# An antibody Fv against a Lapidilactobacillus NUDIX hydrolase

Target sequence: MNDFKETVVNDELIYQGHILDVHQQTVTLPNGKSAYRDIIKHHGAVAVLALLDQDHAFFVRQWRAPLNHETVEIPAGKIDPNETDPLAVAKRELNEEIGYAADSWRLLSRFYSSPGFATEKMHLYLATDLHELPQKRSLDPDEFLEVKVLTLKQIQTLLQQSDFIDAKTLLAVKYWEQLSDKEDQHEA

Starting heavy and light chains: VH: QVQLVQSGGEVKKPGASVKVSCKASGYNFTIRFVSWVRQAPGQGLEWMGWILNSPDNAKYAQKVQGRVSMTIDTHTSTANMELRSLRSDDTAVYYCAKRVYDEETKEPGPGLNVWGQGTTVTVSS VL: DVVMTQSPLSLPVTLGQPASISCRSSQSLLFVNGSNRLSWFQQRPGQSPRRLIYKASNRASGVPDRFSGSGSGTDFTLKISRVEAEDVGVYYCMQYLQLPITFGGGTKVEIK

The two are predicted to dock like this:
Amino acid sequence: MNDFKETVVNDELIYQGHILDVHQQTVTLPNGKSAYRDIIKHHGAVAVLALLDQDHAFFVRQWRAPLNHETVEIPAGKIDPNETDPLAVAKRELNEEIGYAADSWRLLSRFYSSPGFATEKMHLYLATDLHELPQKRSLDPDEFLEVKVLTLKQIQTLLQQSDFIDAKTLLAVKYWEQLSDKEDQHEA
Amino acid sequence: QVQLVQSGGEVKKPGASVKVSCKASGYNFTIRFVSWVRQAPGQGLEWMGWILNSPDNAKYAQKVQGRVSMTIDTHTSTANMELRSLRSDDTAVYYCAKRVYDEETKEPGPGLNVWGQGTTVTVSS
Amino acid sequence: DVVMTQSPLSLPVTLGQPASISCRSSQSLLFVNGSNRLSWFQQRPGQSPRRLIYKASNRASGVPDRFSGSGSGTDFTLKISRVEAEDVGVYYCMQYLQLPITFGGGTKVEIK
């Protein structure tokens, strides 16, 4: 089989939610047969590994309704439909969630969080050279979070002990480990 | 222009406690992150610790770990450092310091670019 | 802990002549973003420290251009191209790569 492409023959909006839309597509498979595809359309998100120094980073503690539980995560936020610059969104979200800005930004990775049924694309940034802003931008009225500063060892321990591990945070911590290993291995 | 104004000097006996305050003045600026540095007479600078937002995010130098507590009151823009079980080698000038970003010049980099005037703490029997 | 070693401890200088202060760290100060986490401070008699240089080589706002910083990794230098009377004081290097934040022992600059 040289082409796995499915041809969309119908695309129907089933549910329009507050933050996502659910579509059902009818597709023609490579073998000519029909199938349904349930698709969650989402405009994507940004996430920020914000390093205060070699061994300290910013995290947020918040309630996650789908999990009915708290999590500890890196700062993150959704991209609005009319926003076309993920870096600008990441800068805004860092300010809104922790009250900081950064002078140095690097894209670490882009990835789809659940490509089997959702279009959410994550943009993970490294932010360094952090500085406090005079006034923190307002959170949305329904958002409540607590800022935490954790060491690499502290977050590694939390991830080992928790059943409520967020994928973007796990990935960010693995990048942080890798960045730390490169500096240690320079002499070894 | 942000200025950090510290509480006045104090004379204490060994075993007592001292609380040094540090208030931001100038524009409507909220203190959320402060470092504390001390300098014994004729000696160099020694970092004591920092606090971001709350005691849960405080980090202390090992030499003072267990004897120091740092707090920030964002409503009053005041940072406080309490050093307990004072010893004669705690005699020093105590500074608060922080990084203030200039949005117009975009001057970069973490560092201690704004310092309080210093608070002299003398510990003698 | 990162040990910061300054030399010389005392530096008498003739007015108008250059001065050079060395700072060495016990480990590299290079951060993941490629910057060196080293600052230089000036403390005039009876005053609080004033930041002169950040990231090893960047002059802070309002600092005269006779001050310059150089170096990378473990070896750093502060230079004053022509010493003026107002430059009397103690100069400190500081690393902020990791906790605890540590300072060099200081270099006292005096006019001969």

The site on this NUDIX hydrolase consisted mostly of strands and loops. It included a hydrophobic patch (Phe58, Tyr100, Val147, Val149), a polar stretch from Thr128 to Glu132 with Asp103 nearby, and a loop from Leu51 to Gln54. Antibody residues are numbered sequentially along each chain. All structures and outcomes came from computational prediction, and none from an assay.

## Around target Asp129, His131 and Glu183

Light-chain K55R replaced a CDR-L2 lysine that formed a salt bridge with target Asp129. The mutant was a poorer predicted binder than the starting design and could not be placed reliably. Since the charge was preserved, arginine's bulkier tip may have been the difficulty.

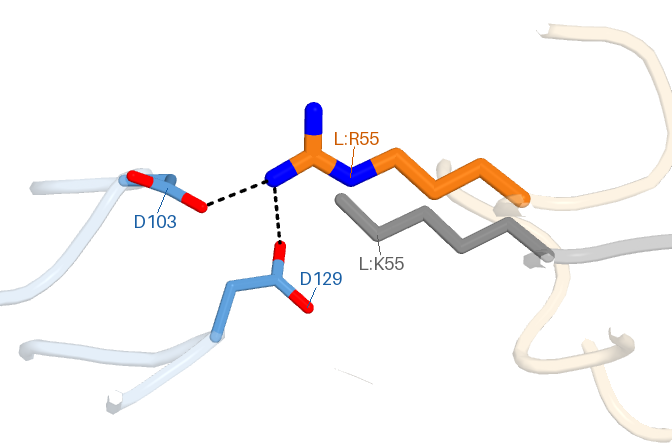
Light-chain K55R near target Asp103 and Asp129, with the old side chain gray, the new one orange and target residues blue. In every panel, a dashed line is a polar contact in that particular model; the text follows the consensus of the predictions, so the two can differ.

Heavy-chain F33V and Y101F altered a phenylalanine that grazed target Leu52, Tyr100 and Glu132, and a CDR-H3 tyrosine that lay against His131. The pair was predicted to diminish binding, and the binding mode became uncertain. Either the lost ring or the lost hydroxyl could have been responsible.

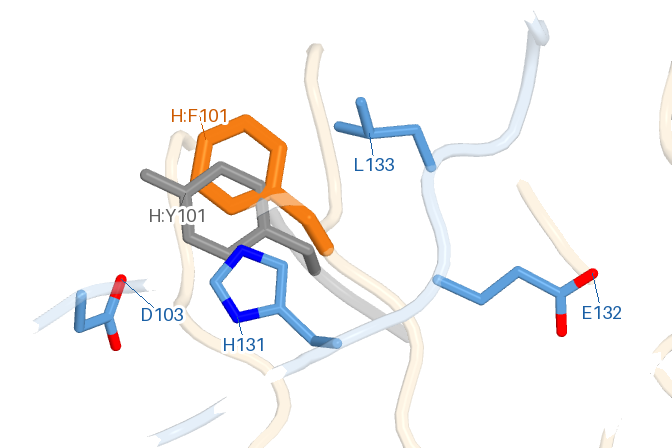
Heavy-chain Y101F beside target Asp103, His131, Glu132 and Leu133.

Light-chain L30N changed a CDR-L1 leucine that only brushed target Glu183. The prediction stayed about level, and the mutation was not kept. Asparagine was equally peripheral, which probably explained the tolerance.

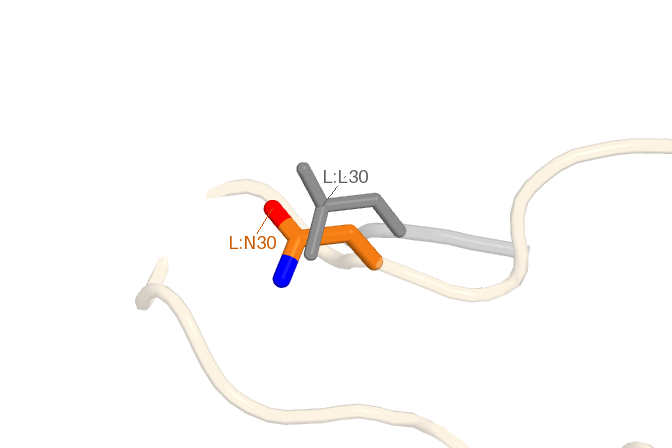
Light-chain L30N, with no target residue close enough to draw.

Light-chain F31A and V32R came next. Phe31 had rested on target Leu51, Asp53, Gln54 and Thr128, while Val32 touched Leu179 and Glu183 and hydrogen-bonded to the latter through its backbone. This mutant was far less likely to bind, by the model, which found no dependable arrangement. Removing a broad ring and putting a charge beside a leucine were both plausible causes.

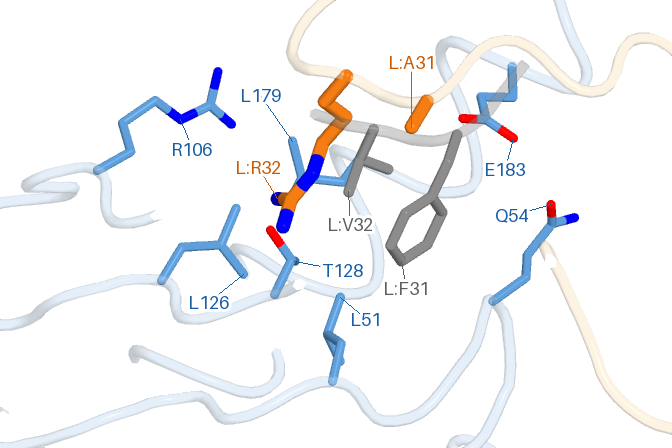
Light-chain F31A and V32R among target Leu51, Gln54, Thr128, Leu179 and Glu183.

## The hydrophobic patch and target Glu132

Heavy-chain L52W enlarged the CDR-H2 leucine that sat on target Phe58, Tyr100 and Val149. It came out far behind in the prediction, with no trustworthy placement. Tryptophan's double ring was perhaps too large for the space.

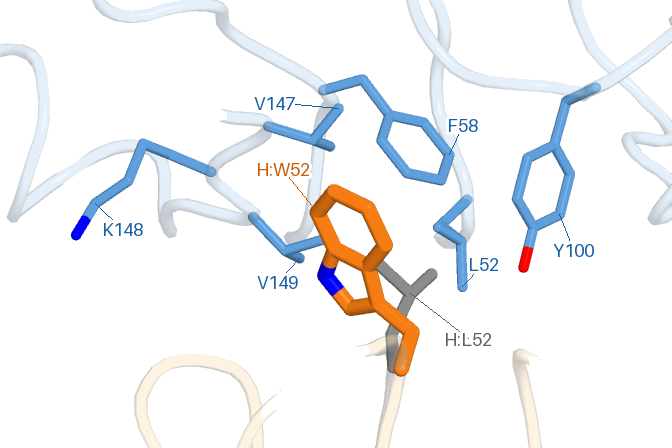
Heavy-chain L52W against target Phe58, Tyr100, Val147 and Val149.

Heavy-chain L52K put lysine on the same three residues. The mutant was a much poorer predicted binder, and its position was unresolved. Burying a charge among nonpolar side chains was probably costly.

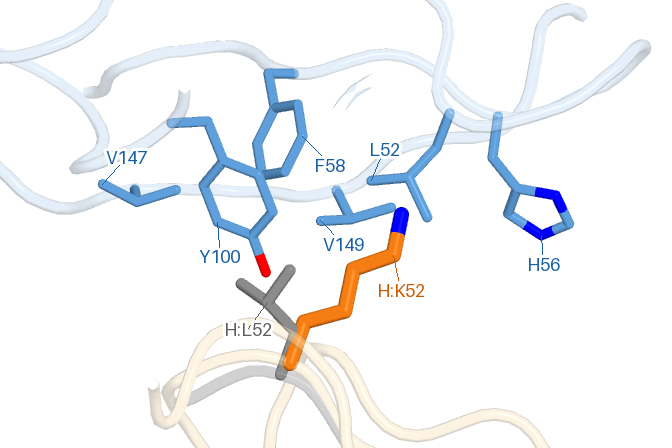
Heavy-chain L52K near target His56, Phe58, Tyr100 and Val149.

Heavy-chain K98S replaced a lysine salt-bridged to target Glu132, and light-chain L99P replaced a leucine lying on target His56. Together they were predicted to diminish binding, and no reliable complex emerged. Serine could not supply the charge and proline may have distorted CDR-L3, but the effects were not separated.

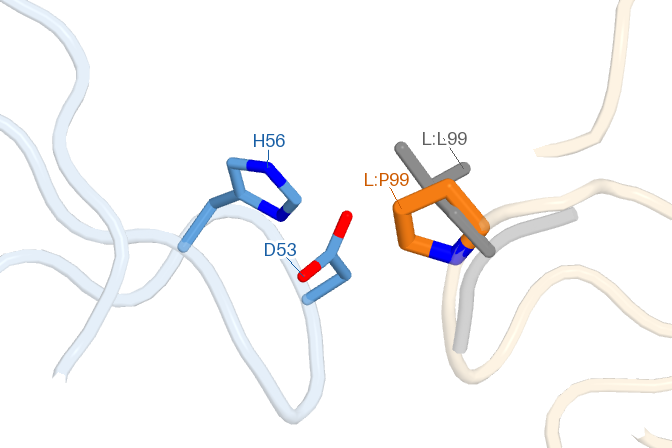
Light-chain L99P beside target Asp53 and His56.

Heavy-chain R32W and P110N were paired. Arg32 had formed a salt bridge with target Glu132 and hydrogen bonds to the Gly99 and Leu133 backbone, whereas Pro110 skimmed Leu130. Predicted binding hardly moved, and neither mutation was retained. Trp32 made no lasting contact, Asn110 grazed Asp129 and Leu130, and heavy-chain Ile31 gained packing on Tyr100. The arginine's bonds were apparently dispensable or compensated.

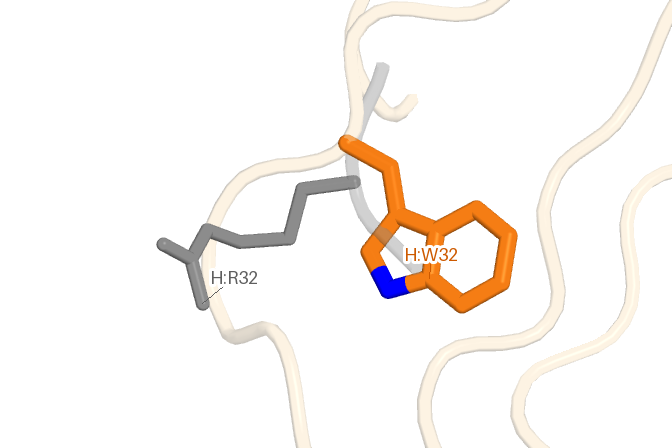
Heavy-chain R32W, with no target residue within drawing range.

Heavy-chain L52F again replaced the leucine on target Phe58, Tyr100 and Val149. This mutant was a better predicted binder and became the working design. Phenylalanine kept those contacts and added Val147. A single uncharged ring seemingly covered more of the patch without tryptophan's bulk.

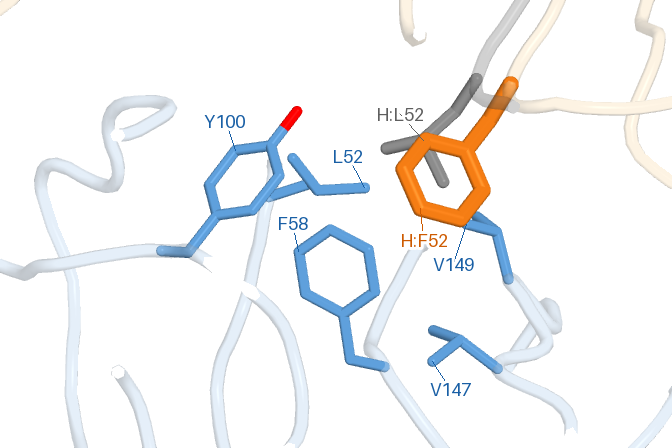
Heavy-chain L52F among target Phe58, Tyr100, Val147 and Val149.

## The acidic surface at target Asp103 and Asp129

Light-chain R37H and I101Y changed an arginine salt-bridged to target Asp129 and an isoleucine with no persistent contact. The mutant roughly tied with the working design in the prediction and was set aside. His37 hydrogen-bonded to Asp129 and Tyr101 to target Asp53, so the new bonds may simply have offset the lost charge pair.

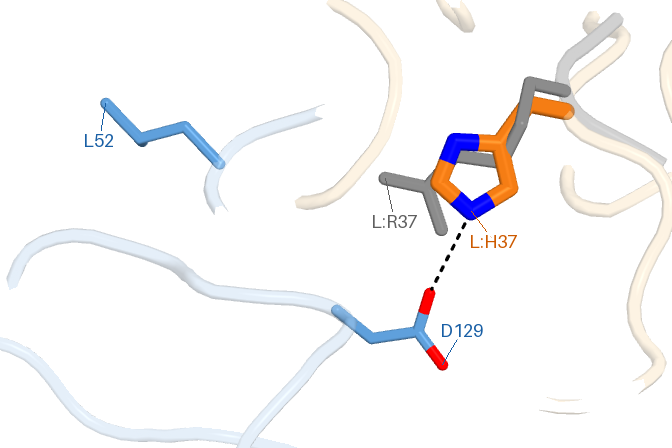
Light-chain R37H near target Leu52 and Asp129.

Heavy-chain E103D and P110Y both lay in CDR-H3, where Glu103 grazed target Leu133 and Pro134, and Pro110 now had no regular partner. The pair was predicted to boost binding and joined the working design. The new aspartate stayed marginal, but Tyr110 hydrogen-bonded to target Asp103 and packed against it and Asp129. Heavy-chain Arg99 and Tyr101 also gained backbone hydrogen bonds with the Glu132 backbone. Tyrosine's reach and hydroxyl offered a likely explanation, although neither mutation was tested alone.

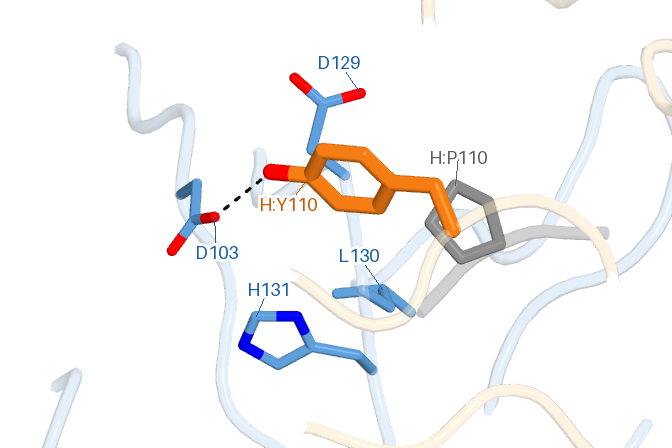
Heavy-chain P110Y beside target Asp103, Asp129, Leu130 and His131.

Light-chain R37Q and P100S followed. Arg37 by then hydrogen-bonded to the backbone of target Leu52, and Pro100 made no consistent contact. The mutant came out ahead in the prediction, and both mutations were carried forward. Gln37 only brushed Asp129 and Ser100 found no partner, so their own contacts did not explain the gain. The loops may have resettled: heavy-chain Phe52 reached Lys148, heavy-chain Tyr101 reached Leu133, and light-chain Leu99 replaced heavy-chain Trp50 on target Leu52.

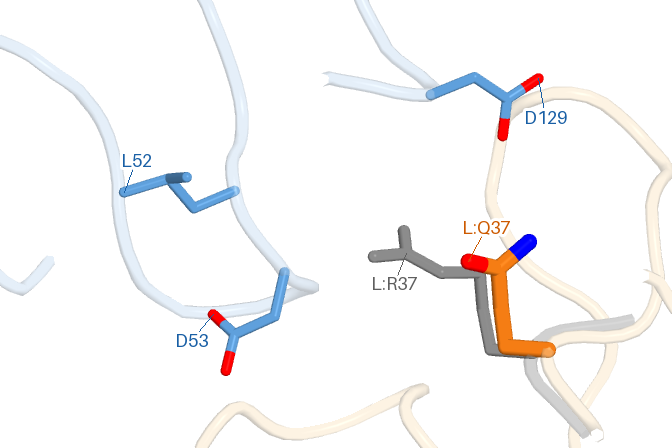
Light-chain R37Q near target Leu52, Asp53 and Asp129.

## CDR-H2 and the surrounding loops

Heavy-chain F52Q removed the ring that now lay on target Phe58, Val147, Lys148 and Val149. Predicted binding was essentially unchanged, and phenylalanine stayed. Glutamine packed only on the two valines. At least in this background, the position seemed to need a neutral side chain of moderate size more than an aromatic one.

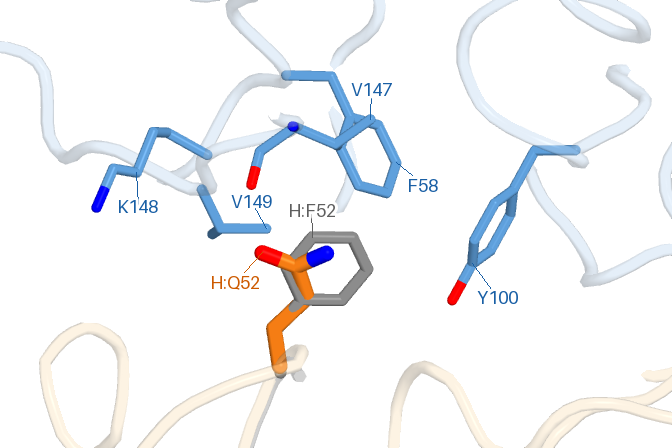
Heavy-chain F52Q against target Phe58, Tyr100, Val147, Lys148 and Val149.

Heavy-chain N28T changed a CDR-H1 asparagine that packed on target Lys136 and shared a backbone hydrogen bond with it. The mutant was about as likely to bind, by the model, and was not adopted. Threonine bonded to the Pro134 backbone and touched Gln135, while heavy-chain Tyr27 gained Glu132 and Phe29 lost Pro134. One set of edge contacts had apparently been traded for another.

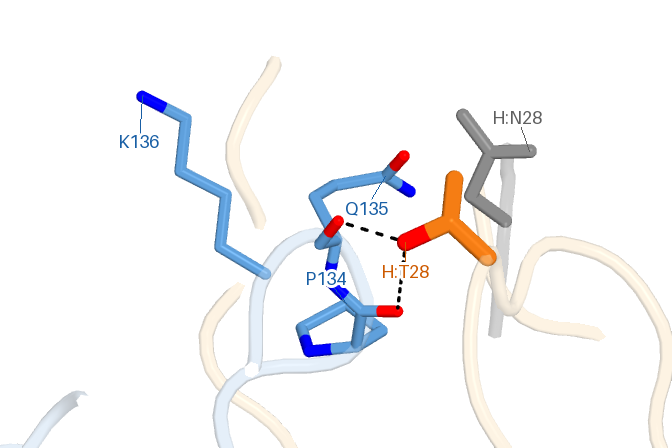
Heavy-chain N28T along target Pro134, Gln135 and Lys136.

Light-chain F31Y added a hydroxyl to the ring on target Leu51, Asp53, Gln54 and Thr128. The prediction showed no real difference, so the working design stood. Tyrosine gained a hydrogen bond to the Asp53 backbone but lost Leu51, plausibly an even exchange.

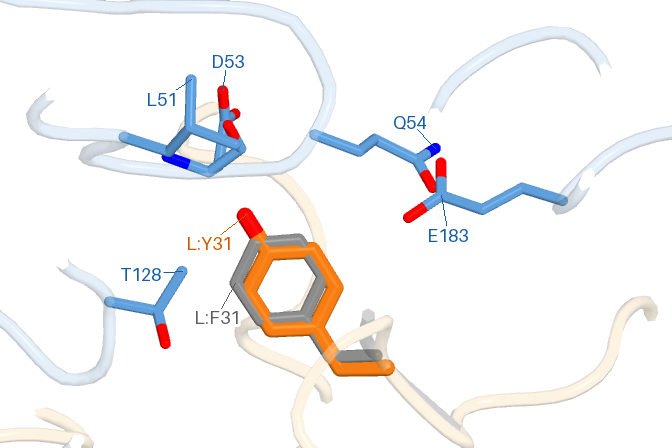
Light-chain F31Y among target Leu51, Asp53, Gln54 and Thr128.

Heavy-chain N57F and Y110N were combined. Asn57 had packed on target Val149 and hydrogen-bonded to its backbone, while Tyr110 bonded to Asp103 and packed on it, Asp129 and His131. The mutant came out behind in the prediction. Phe57 touched Lys148 and Val149 without the hydrogen bond, and the shorter Asn110 engaged only Asp129. Either loss might have accounted for the decline.

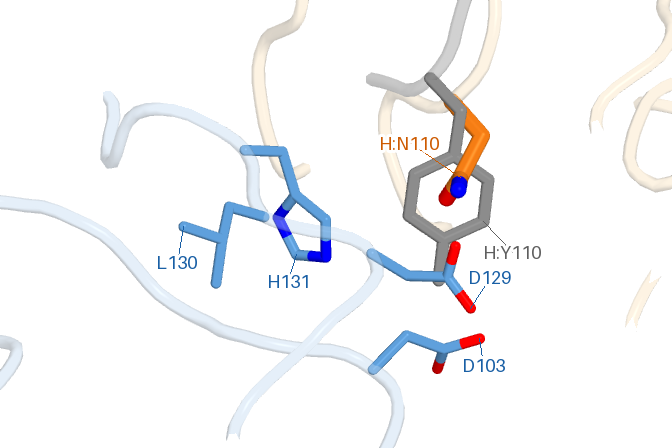
Heavy-chain Y110N near target Asp103, Asp129, Leu130 and His131.

## The interface as a whole

The best design carried heavy-chain L52F, E103D and P110Y with light-chain R37Q and P100S. It was a far better predicted binder than the start, with a confidently modelled interface.

Its sequences: VH: QVQLVQSGGEVKKPGASVKVSCKASGYNFTIRFVSWVRQAPGQGLEWMGWIFNSPDNAKYAQKVQGRVSMTIDTHTSTANMELRSLRSDDTAVYYCAKRVYDDETKEPGYGLNVWGQGTTVTVSS VL: DVVMTQSPLSLPVTLGQPASISCRSSQSLLFVNGSNQLSWFQQRPGQSPRRLIYKASNRASGVPDRFSGSGSGTDFTLKISRVEAEDVGVYYCMQYLQLSITFGGGTKVEIK

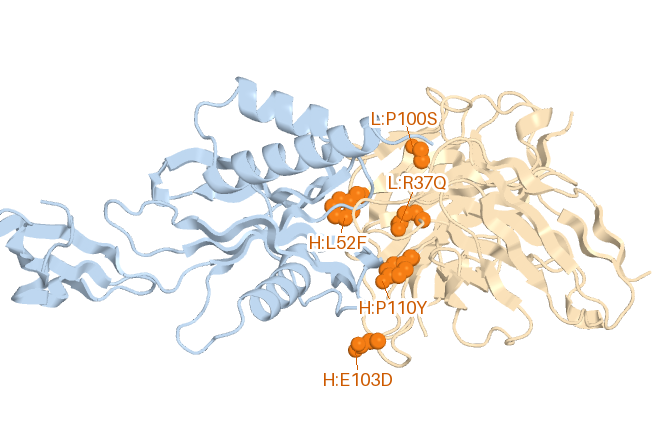
The whole final complex, with the target pale blue, the binder pale orange and the side chains that differ from the start as orange spheres.

On the target's hydrophobic patch, the predictions favored a neutral, moderately sized residue at heavy-chain 52. Phenylalanine beat leucine and glutamine later matched it, whereas tryptophan and lysine fared badly. Opposite target Asp129, they favored lysine over arginine at light-chain 55, while light-chain 37 needed no positive charge.

Other preferences rested on paired mutations and were less certain. On the heavy chain, the predictions favored Tyr110 reaching target Asp103, Lys98 pairing with Glu132, Tyr101 on His131, Phe33 by Leu52 and Asn57 bonding to the Val149 backbone. On the light chain, they favored an aromatic ring at 31 against the target's Asp53–Gln54 loop, with nonpolar Val32 on Leu179 and Leu99 on His56.

Heavy-chain 28 and 32 and light-chain 30 tolerated the replacements tried. The changes to avoid, by these predictions, were excess bulk or positive charge on the hydrophobic patch and, more tentatively, shrinking the aromatic side chains that spanned several target residues at light-chain 31 and heavy-chain 110.